A tryptophan on a helix marks this site on a JAB domain-containing protein from Lachnospiraceae. Acidic residues share its helix, and nearby strands and loops complete the surface. The binder is a nanobody, numbered sequentially along its chain rather than by an antibody scheme.

Target sequence: MLRKTGLRIKTPSMAIYIEENILLEISNYQKQRQFKLESGGIIIGYYDSSESALRITNITWPQIDDICGRYRFIRKETGHQEIMDRLWEQSGYKKSYLGEWHTHNQRRPIPSLIDCNNWKNISKRQHNFNQQFFIIIGTMCSGIWMTEDRKIQKVGEWDNNGTIM

Starting nanobody: QVQLQESGGGLVQAGGSLRLSCAAAGRIDDDYYFGWFRQAPGKEREFVGTMRWKDGRTYYADSVKGRFIISRDNAKNTVYLQMNSLKPEDTAVYYCAARDRLYSPGEGYDYWGQGTQVTVSS

Modelled complex:
């Protein structure tokens, strides 16, 4: 039995489990760089019915065509789509797109108006699940927001050591 | 934005073949995926297969692998589903769908046709 050392976050509609390797990757990323330019990627995982939780198991990292700006990150499809397709196929169609992540040069990050508008547009779609998840990685902590029925709700926050705040 | 219209459904005997067409109207770019879904009475809609417009790469559900083939005609902006070795359990309304955003191959479809009935008799 695998030891579960990730982060479990309860929302009104479901639990989210962020696997330990993802928390470690985020923590290492925060320690290794000063966020002068925004970066990001997509969040990948699956619903685990045995734990009644949506598990975040993978993220993608910036790809060659992405635009990393001082005040915005624009994710292009190239690279990210190929990784998503590979993970989906390798998992027996189990892993899927769950949402997006990006960085802000803020200690405790807050989504911009552009972020919120983009998240609402994503929320309008009919999918395998009604919720999408968005992580903003700040300089001292990270936050996670959930969209459901086009409403945006902050559902968790943790520090650089993975401790719930 | 794209508009989709399926055609080619009908009644066919088990073991037979049928080709569905999905005509796409509007702008299509390289990021599009075109998918086929089906819904049998009393069941949830299920993924059948999809094709990336950019390079024609296809992905199929296990239940149809080796029997169904997705292809395209770029000149007509049309996607096809060739269904071979049909079984009674393939009976369903078949939908063409498209997406222009990053998702897993079987998800994120925003544009849908009206559906076409396929009935496979024993």
């Amino acid at each position: 039995m695998l030891r579960k050392t990730g982060l479990r976050i309860k929302t009104p509609s479901m639990a989210i489990y962020i696997e330990e390797n993802i928390l470690l990757e985020i923590s290492n990323y925060q320690k290794q760089r000063q966020f002068k330019l925004e970066s990001g990627g997509i969040i990948i995982g699956y619903y685990d019915s045995s734990e009644s939780a949506l598990r975040i198991t993978n993220i993608t990292w910036p790809q060659i065509d992405d635009i990393c700006g001082r005040y915005r990150f624009i994710r292009k499809e190239t690279g990210h789509q190929e990784i998503m397709d590979r993970l989906w196929e390798q998992s027996g169609y189990k892993k899927s797109y769950l949402g997006e992540w990006h960085t802000h040069n803020q200690r405790r990050p807050i989504p911009s108006l552009i972020d919120c508008n983009n998240w609402k547009n994503i929320s309008k779609r009919q999918h395998n699940f009604n919720q999408q998840f968005f992580i903003i990685i700040g300089t001292m902590c990270s936050g996670i927001w959930m969209t459901e029925d086009r409403k945006i709700q902050k559902v968790g926050e943790w520090d650089n050591n993975g401790t719930i705040m | 934005q794209v508009q989709l219209q399926e055609s080619g459904g009908g009644l066919v005997q088990a073991g037979g073949s049928l080709r569905l067409s999905c005509a796409a109207a509007g702008r299509i770019d390289d990021d599009y995926y075109f998918g086929w879904f089906r819904q049998a009475p009393g069941k949830e809609r299920e993924f059948v297969g999809t094709m990336r417009w950019k390079d024609g790469r296809t992905y199929y559900a296990d239940s149809v692998k080796g029997r169904f083939i997705i292809s395209r005609d770029n000149a007509k902006n049309t996607v096809y589903l060739q269904m071979n070795s049909l079984k009674p359990e393939d009976t369903a309304v078949y939908y063409c769908a498209a997406r222009d955003r990053l998702y897993s191959p079987g998800e994120g479809y925003d544009y849908w046709g009206q559906g076409t009935q396929v009935t496979v008799s024993s």

All structures and outcomes here are computed from models of the interface, not measured. Each variant is made from and compared with the baseline, the best design so far.

## Variant 1

Q: Binder R52 forms a salt bridge with target E82, S104 rests on target M84 and W88, and G106 grazes W88. What does R52K+S104N+G106P do to the interaction?

A: It is predicted to loosen it greatly. No reliable bound structure emerges, and the loss cannot be assigned to any one replacement.

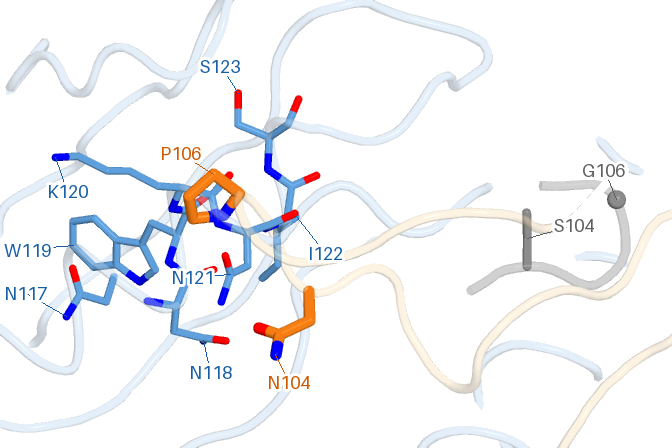
S104N and G106P are overlaid on the baseline pose near target N117 to S123, with old side chains gray, new ones orange and target residues blue. These views use one predicted model apiece and draw its polar contacts as dashes; some don't hold up in repeat predictions, and the text doesn't count them.

## Variant 2

Q: Binder D31 lies against the like-charged target E77, Y33 contacts target Q81 and hydrogen-bonds to D85, and P105 sits on target D85 and W88. Does D31G+Y33F+P105N gain affinity?

A: No, predicted affinity falls sharply, and the pose is uncertain. Losing the tyrosine hydroxyl or the proline ring may outweigh any relief of charge repulsion.

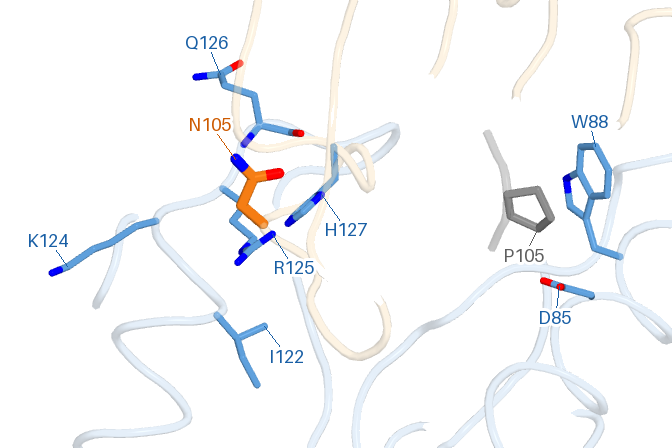
P105N is overlaid on the baseline pose with target D85, W88 and R125.

## Variant 3

Q: The ring of P105, in the binder's CDR3, lies against target D85 and W88. Does P105F alone make a better binder?

A: No, a much worse one is predicted, with no dependable placement. Phenylalanine is probably too bulky here, and it lacks proline's restraint on the backbone.

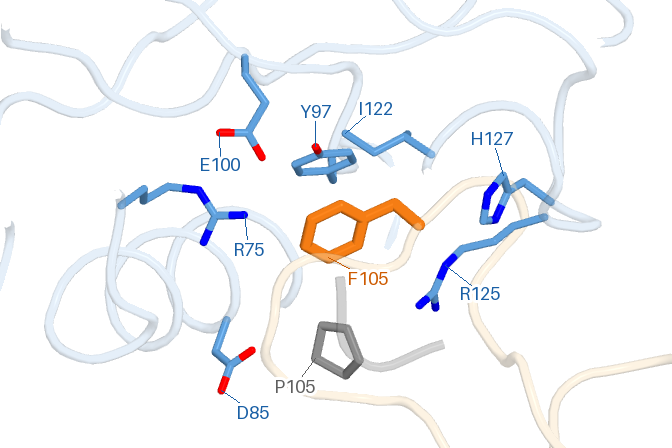
P105F is overlaid on the baseline pose with target D85, Y97 and H127.

## Variant 4

Q: Binder Y103 contacts target Y97, R125 and H127, hydrogen-bonding to H127 and, through the backbone, to Q81. Does Y103L help or harm?

A: It harms predicted binding severely. The model cannot settle on a complex, so the cause is unclear, though a branched leucine may fit poorly where a flat ring lay.

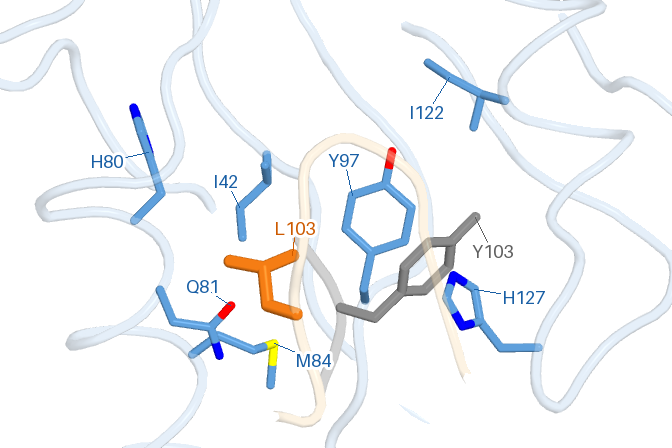
Y103L is shown among target Q81, M84, Y97 and H127.

## Variant 5

Q: Binder R101 presses against the like-charged target R125, E107 hydrogen-bonds to target N128, and G108 makes a backbone hydrogen bond to R125. Should R101S+E107N+G108E be avoided?

A: Yes, computed binding drops steeply, leaving no trustworthy contacts to inspect. The loop may need glycine's flexibility or the original glutamate, but the effects cannot be separated.

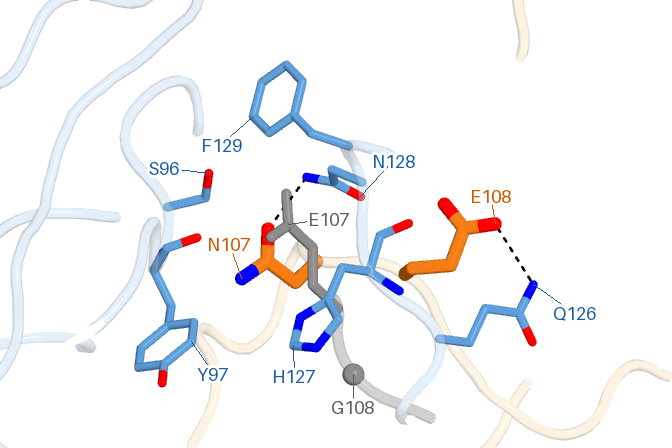
E107N and G108E are shown with target Y97, Q126, H127 and N128.

## Variant 6

Q: Y33, in the binder's CDR1, leans on target Q81 and hydrogen-bonds to target D85. How would you characterise Y33L?

A: Strongly unfavourable: modelled binding suffers, and the docking is unreliable. Leucine has neither the ring nor the hydroxyl, which suggests that this polar stretch of helix needs one or both.

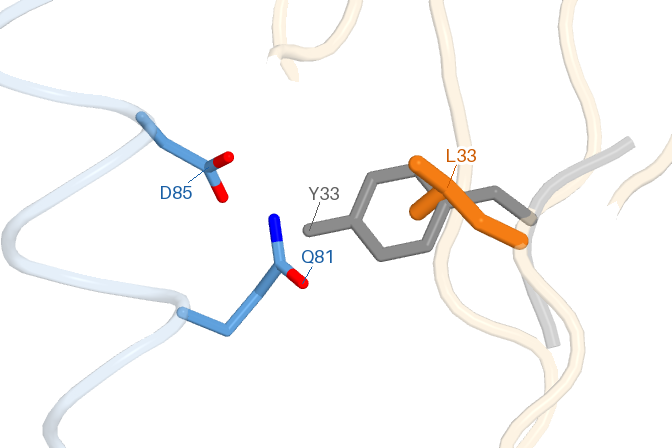
Y33L is shown beside target Q81 and D85.

## Variant 7

Q: Binder G108 makes a backbone hydrogen bond to target R125. What does G108R do to the interaction?

A: It loosens the predicted interaction greatly, and no convincing complex forms. A long, positive side chain near target R125 could bring both crowding and repulsion.

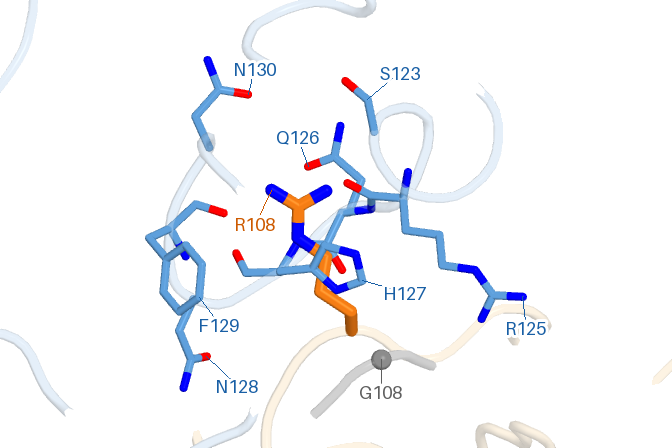
G108R is overlaid on the baseline pose near target R125, Q126 and N128.

## Variant 8

Q: Binder R101 abuts target R125, L102 nestles among target I42, R75, E77, H80, Q81 and Y97, and Y103 contacts target Q81, Y97, R125 and H127. Does R101G+L102I+Y103G gain affinity?

A: Yes, predicted affinity improves, and all three replacements enter the baseline. I102 keeps the leucine's partners except E77 and gains a backbone hydrogen bond to target R125. G103 retains the backbone bond to target Q81, while G101 makes only glancing contact. Binder E107 now bonds to the backbone of target Y97, although binder D100 loses its salt bridge to R125 and binder S104 leaves target S96.

Removing a positive charge beside R125 plausibly helps, and the glycines may let the loop settle, but no replacement is isolated. In this combination, the ring at 103 is dispensable.

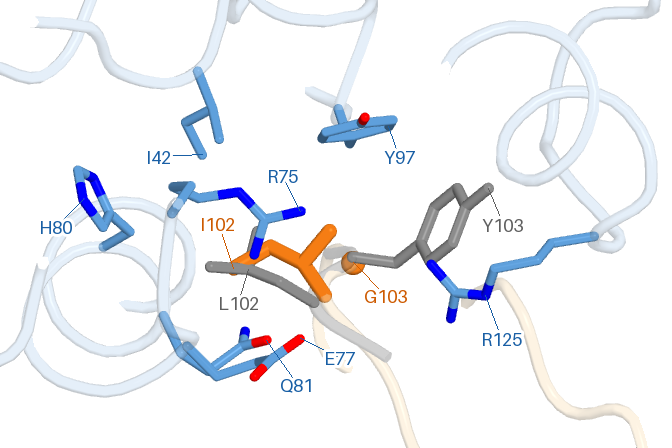
L102I and Y103G are shown with target I42, R75, H80, Q81, Y97 and R125.

## Variant 9

Q: Binder Y109 only brushes target Q126. Does Y109D make a better binder?

A: No, it is predicted to make a worse one. D109 has no stable target contact, and binder E107 loses its hydrogen bonds to the backbone of target Y97 and N128. The tyrosine may support the loop shape that positions E107.

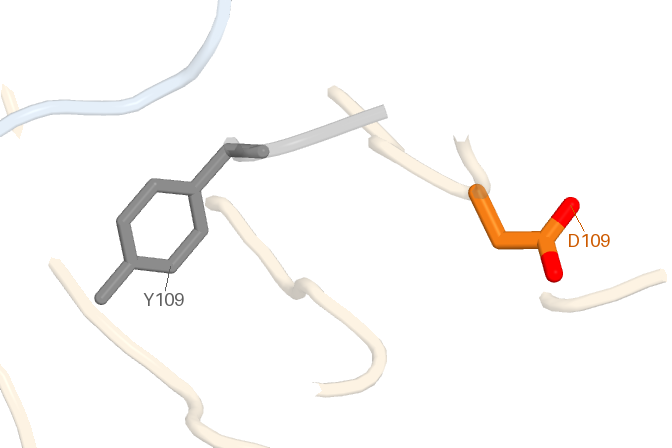
Y109D is shown with the baseline binder overlaid on the new pose, with no target residue near enough to draw.

## Variant 10

Q: Binder I102 sits among target I42, R75, H80, Q81 and Y97, with a backbone bond to R125. Does I102W help or harm?

A: It harms computed binding badly. W102 touches target R75, E77, Y97 and R125 but loses I42, H80, Q81 and the backbone bond. A new contact between binder F47 and target Y93 does not compensate. The indole seems too large for the pocket.

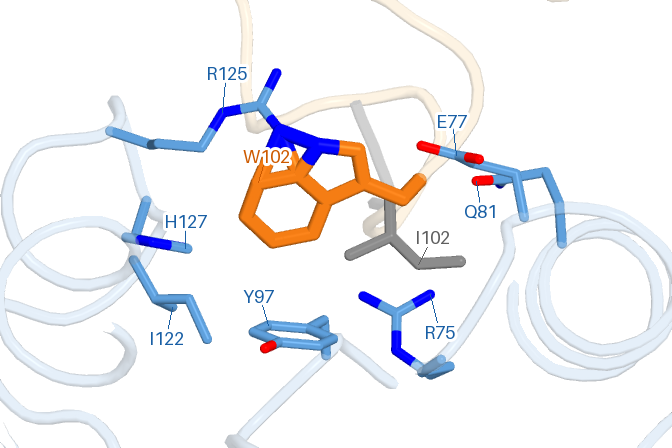
I102W is shown with target R75, E77, Y97 and R125.

## Variant 11

Q: Binder S104 is tucked against target M84 and W88. Should S104Y be avoided?

A: Yes, expected binding drops heavily, with no credible pose. Although these neighbours could suit an aromatic ring chemically, there is probably room only for a small side chain.

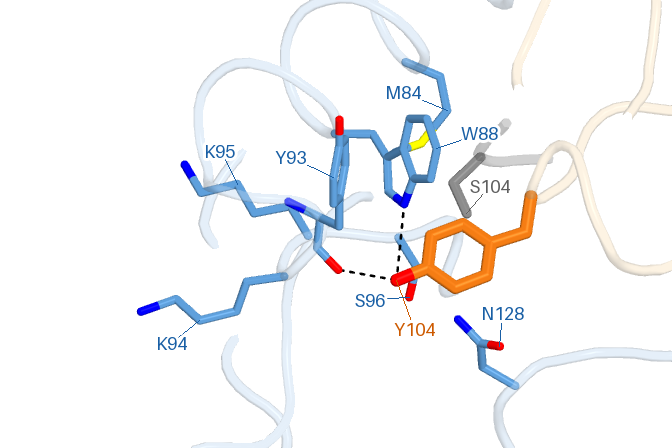
S104Y is shown with target M84, W88 and S96.

## Variant 12

Q: Binder P105 rests on target D85 and W88, G106 skims W88, and G108 lightly touches target R125 and Q126. How would you characterise P105I+G106V+G108R?

A: Highly unfavourable: predicted binding suffers, and the binder's position is unresolved. Exchanging a proline and two glycines for larger residues likely disrupts the turn of CDR3.

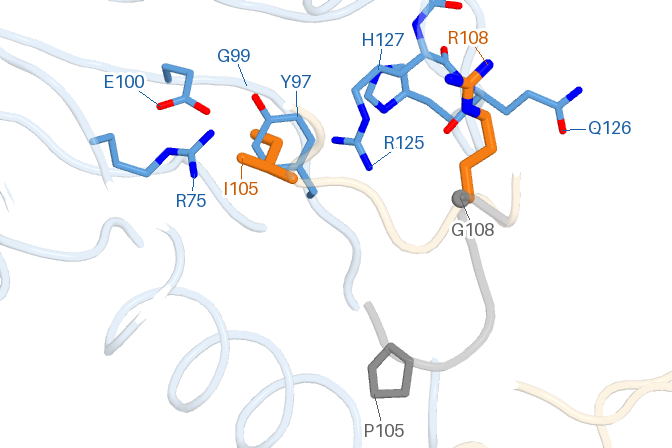
P105I and G108R are overlaid on the baseline pose with target Y97, R125 and Q126.

## Variant 13

Q: Binder K54 just reaches target T78, P105 contacts target D85 and W88, and G106 grazes W88. What does K54S+P105G+G106F do to the interaction?

A: It loosens the modelled interaction greatly, and no firm pose results. Loss of the proline is a plausible cause, given P105F, though the other replacements may contribute.

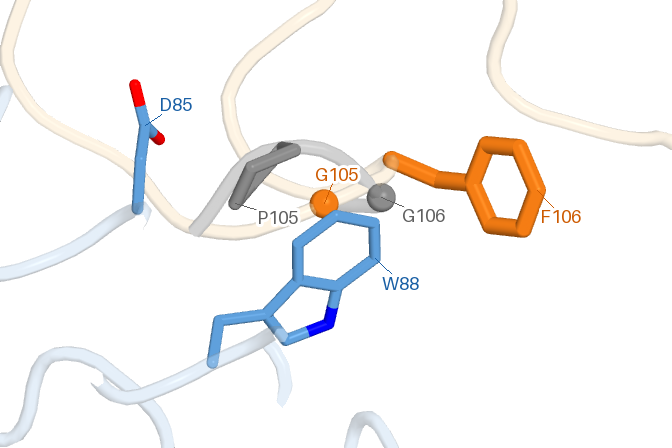
P105G and G106F are shown beside target D85 and W88.

## Variant 14

Q: Binder G101 makes faint contact with target E77, Q81 and R125. Does G101Q gain affinity?

A: Yes, predicted affinity improves, and G101Q joins the baseline. Q101 lies along target R125 and hydrogen-bonds to the backbone of target Q126. Binder D100 regains its salt bridge to R125, and binder D110 now presses against that arginine. In exchange, binder I102 loses its backbone bond to R125, and binder E107 its bond to the side chain of target N128. Glutamine appears to supply reach and hydrogen bonding without the original arginine's charge.

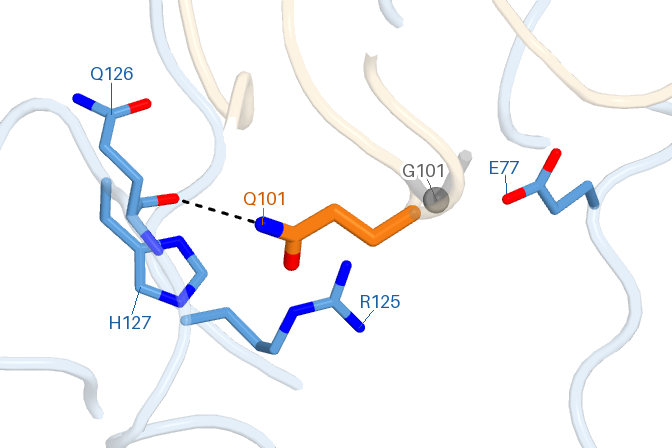
G101Q is shown with target E77, R125, Q126 and H127.

## Variant 15

Q: Binder Y59 and P105 both lie against target D85 and W88, with Y59 hydrogen-bonded to D85, while binder R99 brushes target Q81. Does Y59R+R99L+P105F make a better binder?

A: No, the prediction is a far worse one, without a reliable complex. P105F was damaging alone in the starting design and may suffice here, so little can be inferred about the other replacements.

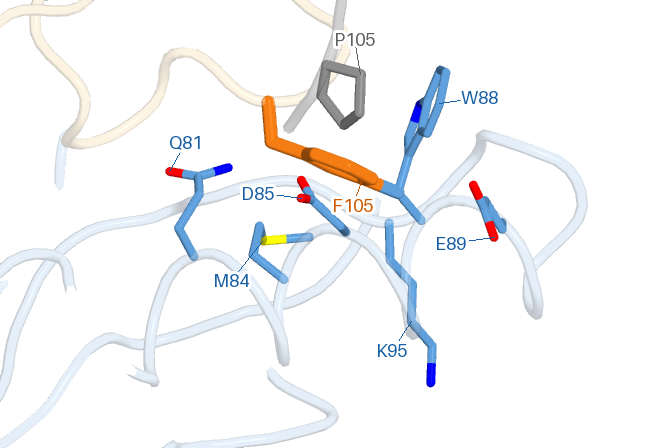
P105F is shown with target M84, D85, W88 and E89.

## Variant 16

Q: Binder Q101 rests on target R125 and bonds to the backbone of target Q126. Does Q101S help or harm?

A: It harms predicted binding, so the baseline keeps glutamine. S101 touches and hydrogen-bonds to R125, but the bond to Q126 is gone, probably because serine is too short.

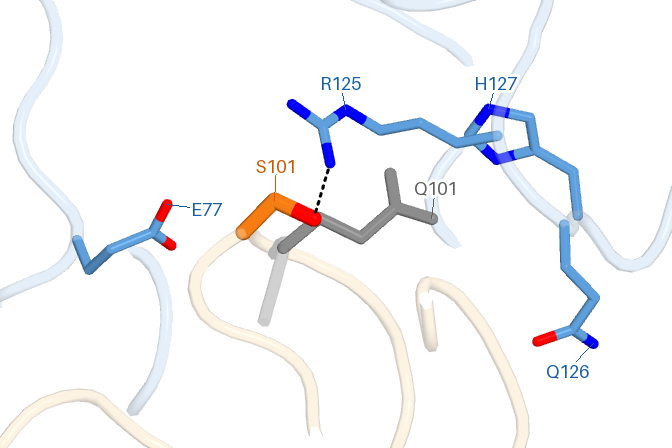
Q101S is shown with target E77, R125, Q126 and H127.

## What this target wants

The best design is variant 14, which carries R101Q+L102I+Y103G relative to the start. It is predicted to bind far better than the starting nanobody, with a confidently modelled interface.

Final nanobody: QVQLQESGGGLVQAGGSLRLSCAAAGRIDDDYYFGWFRQAPGKEREFVGTMRWKDGRTYYADSVKGRFIISRDNAKNTVYLQMNSLKPEDTAVYYCAARDQIGSPGEGYDYWGQGTQVTVSS

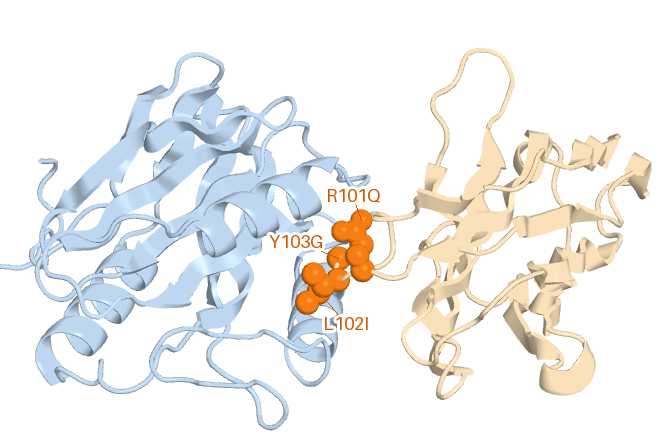
The final complex has the target in pale blue and the binder in pale orange, with side chains that differ from the start as orange spheres.

The predictions favour a CDR3 that meets target R125 with acidic and neutral polar groups: binder D100 and D110 for salt bridges, and a glutamine at 101 that reaches the backbone of target Q126. They favour a compact aliphatic residue at binder 102, in the pocket by target I42 and Y97. Glycine at 103 works alongside these, though it is never tested alone.

Along the target helix bearing D85 and W88, the models prefer binder tyrosine at 33, a small serine at 104 and proline at 105. Binder F47, R52 and Y59 also contact this helix, but their individual worth is untested. Binder G108 and Y109 are best retained, flanking the target loop with E107.

The predictions disfavour bulky aromatics at binder 102, 104 and 105, leucine at 33 or 103, arginine at 108 and aspartate at 109.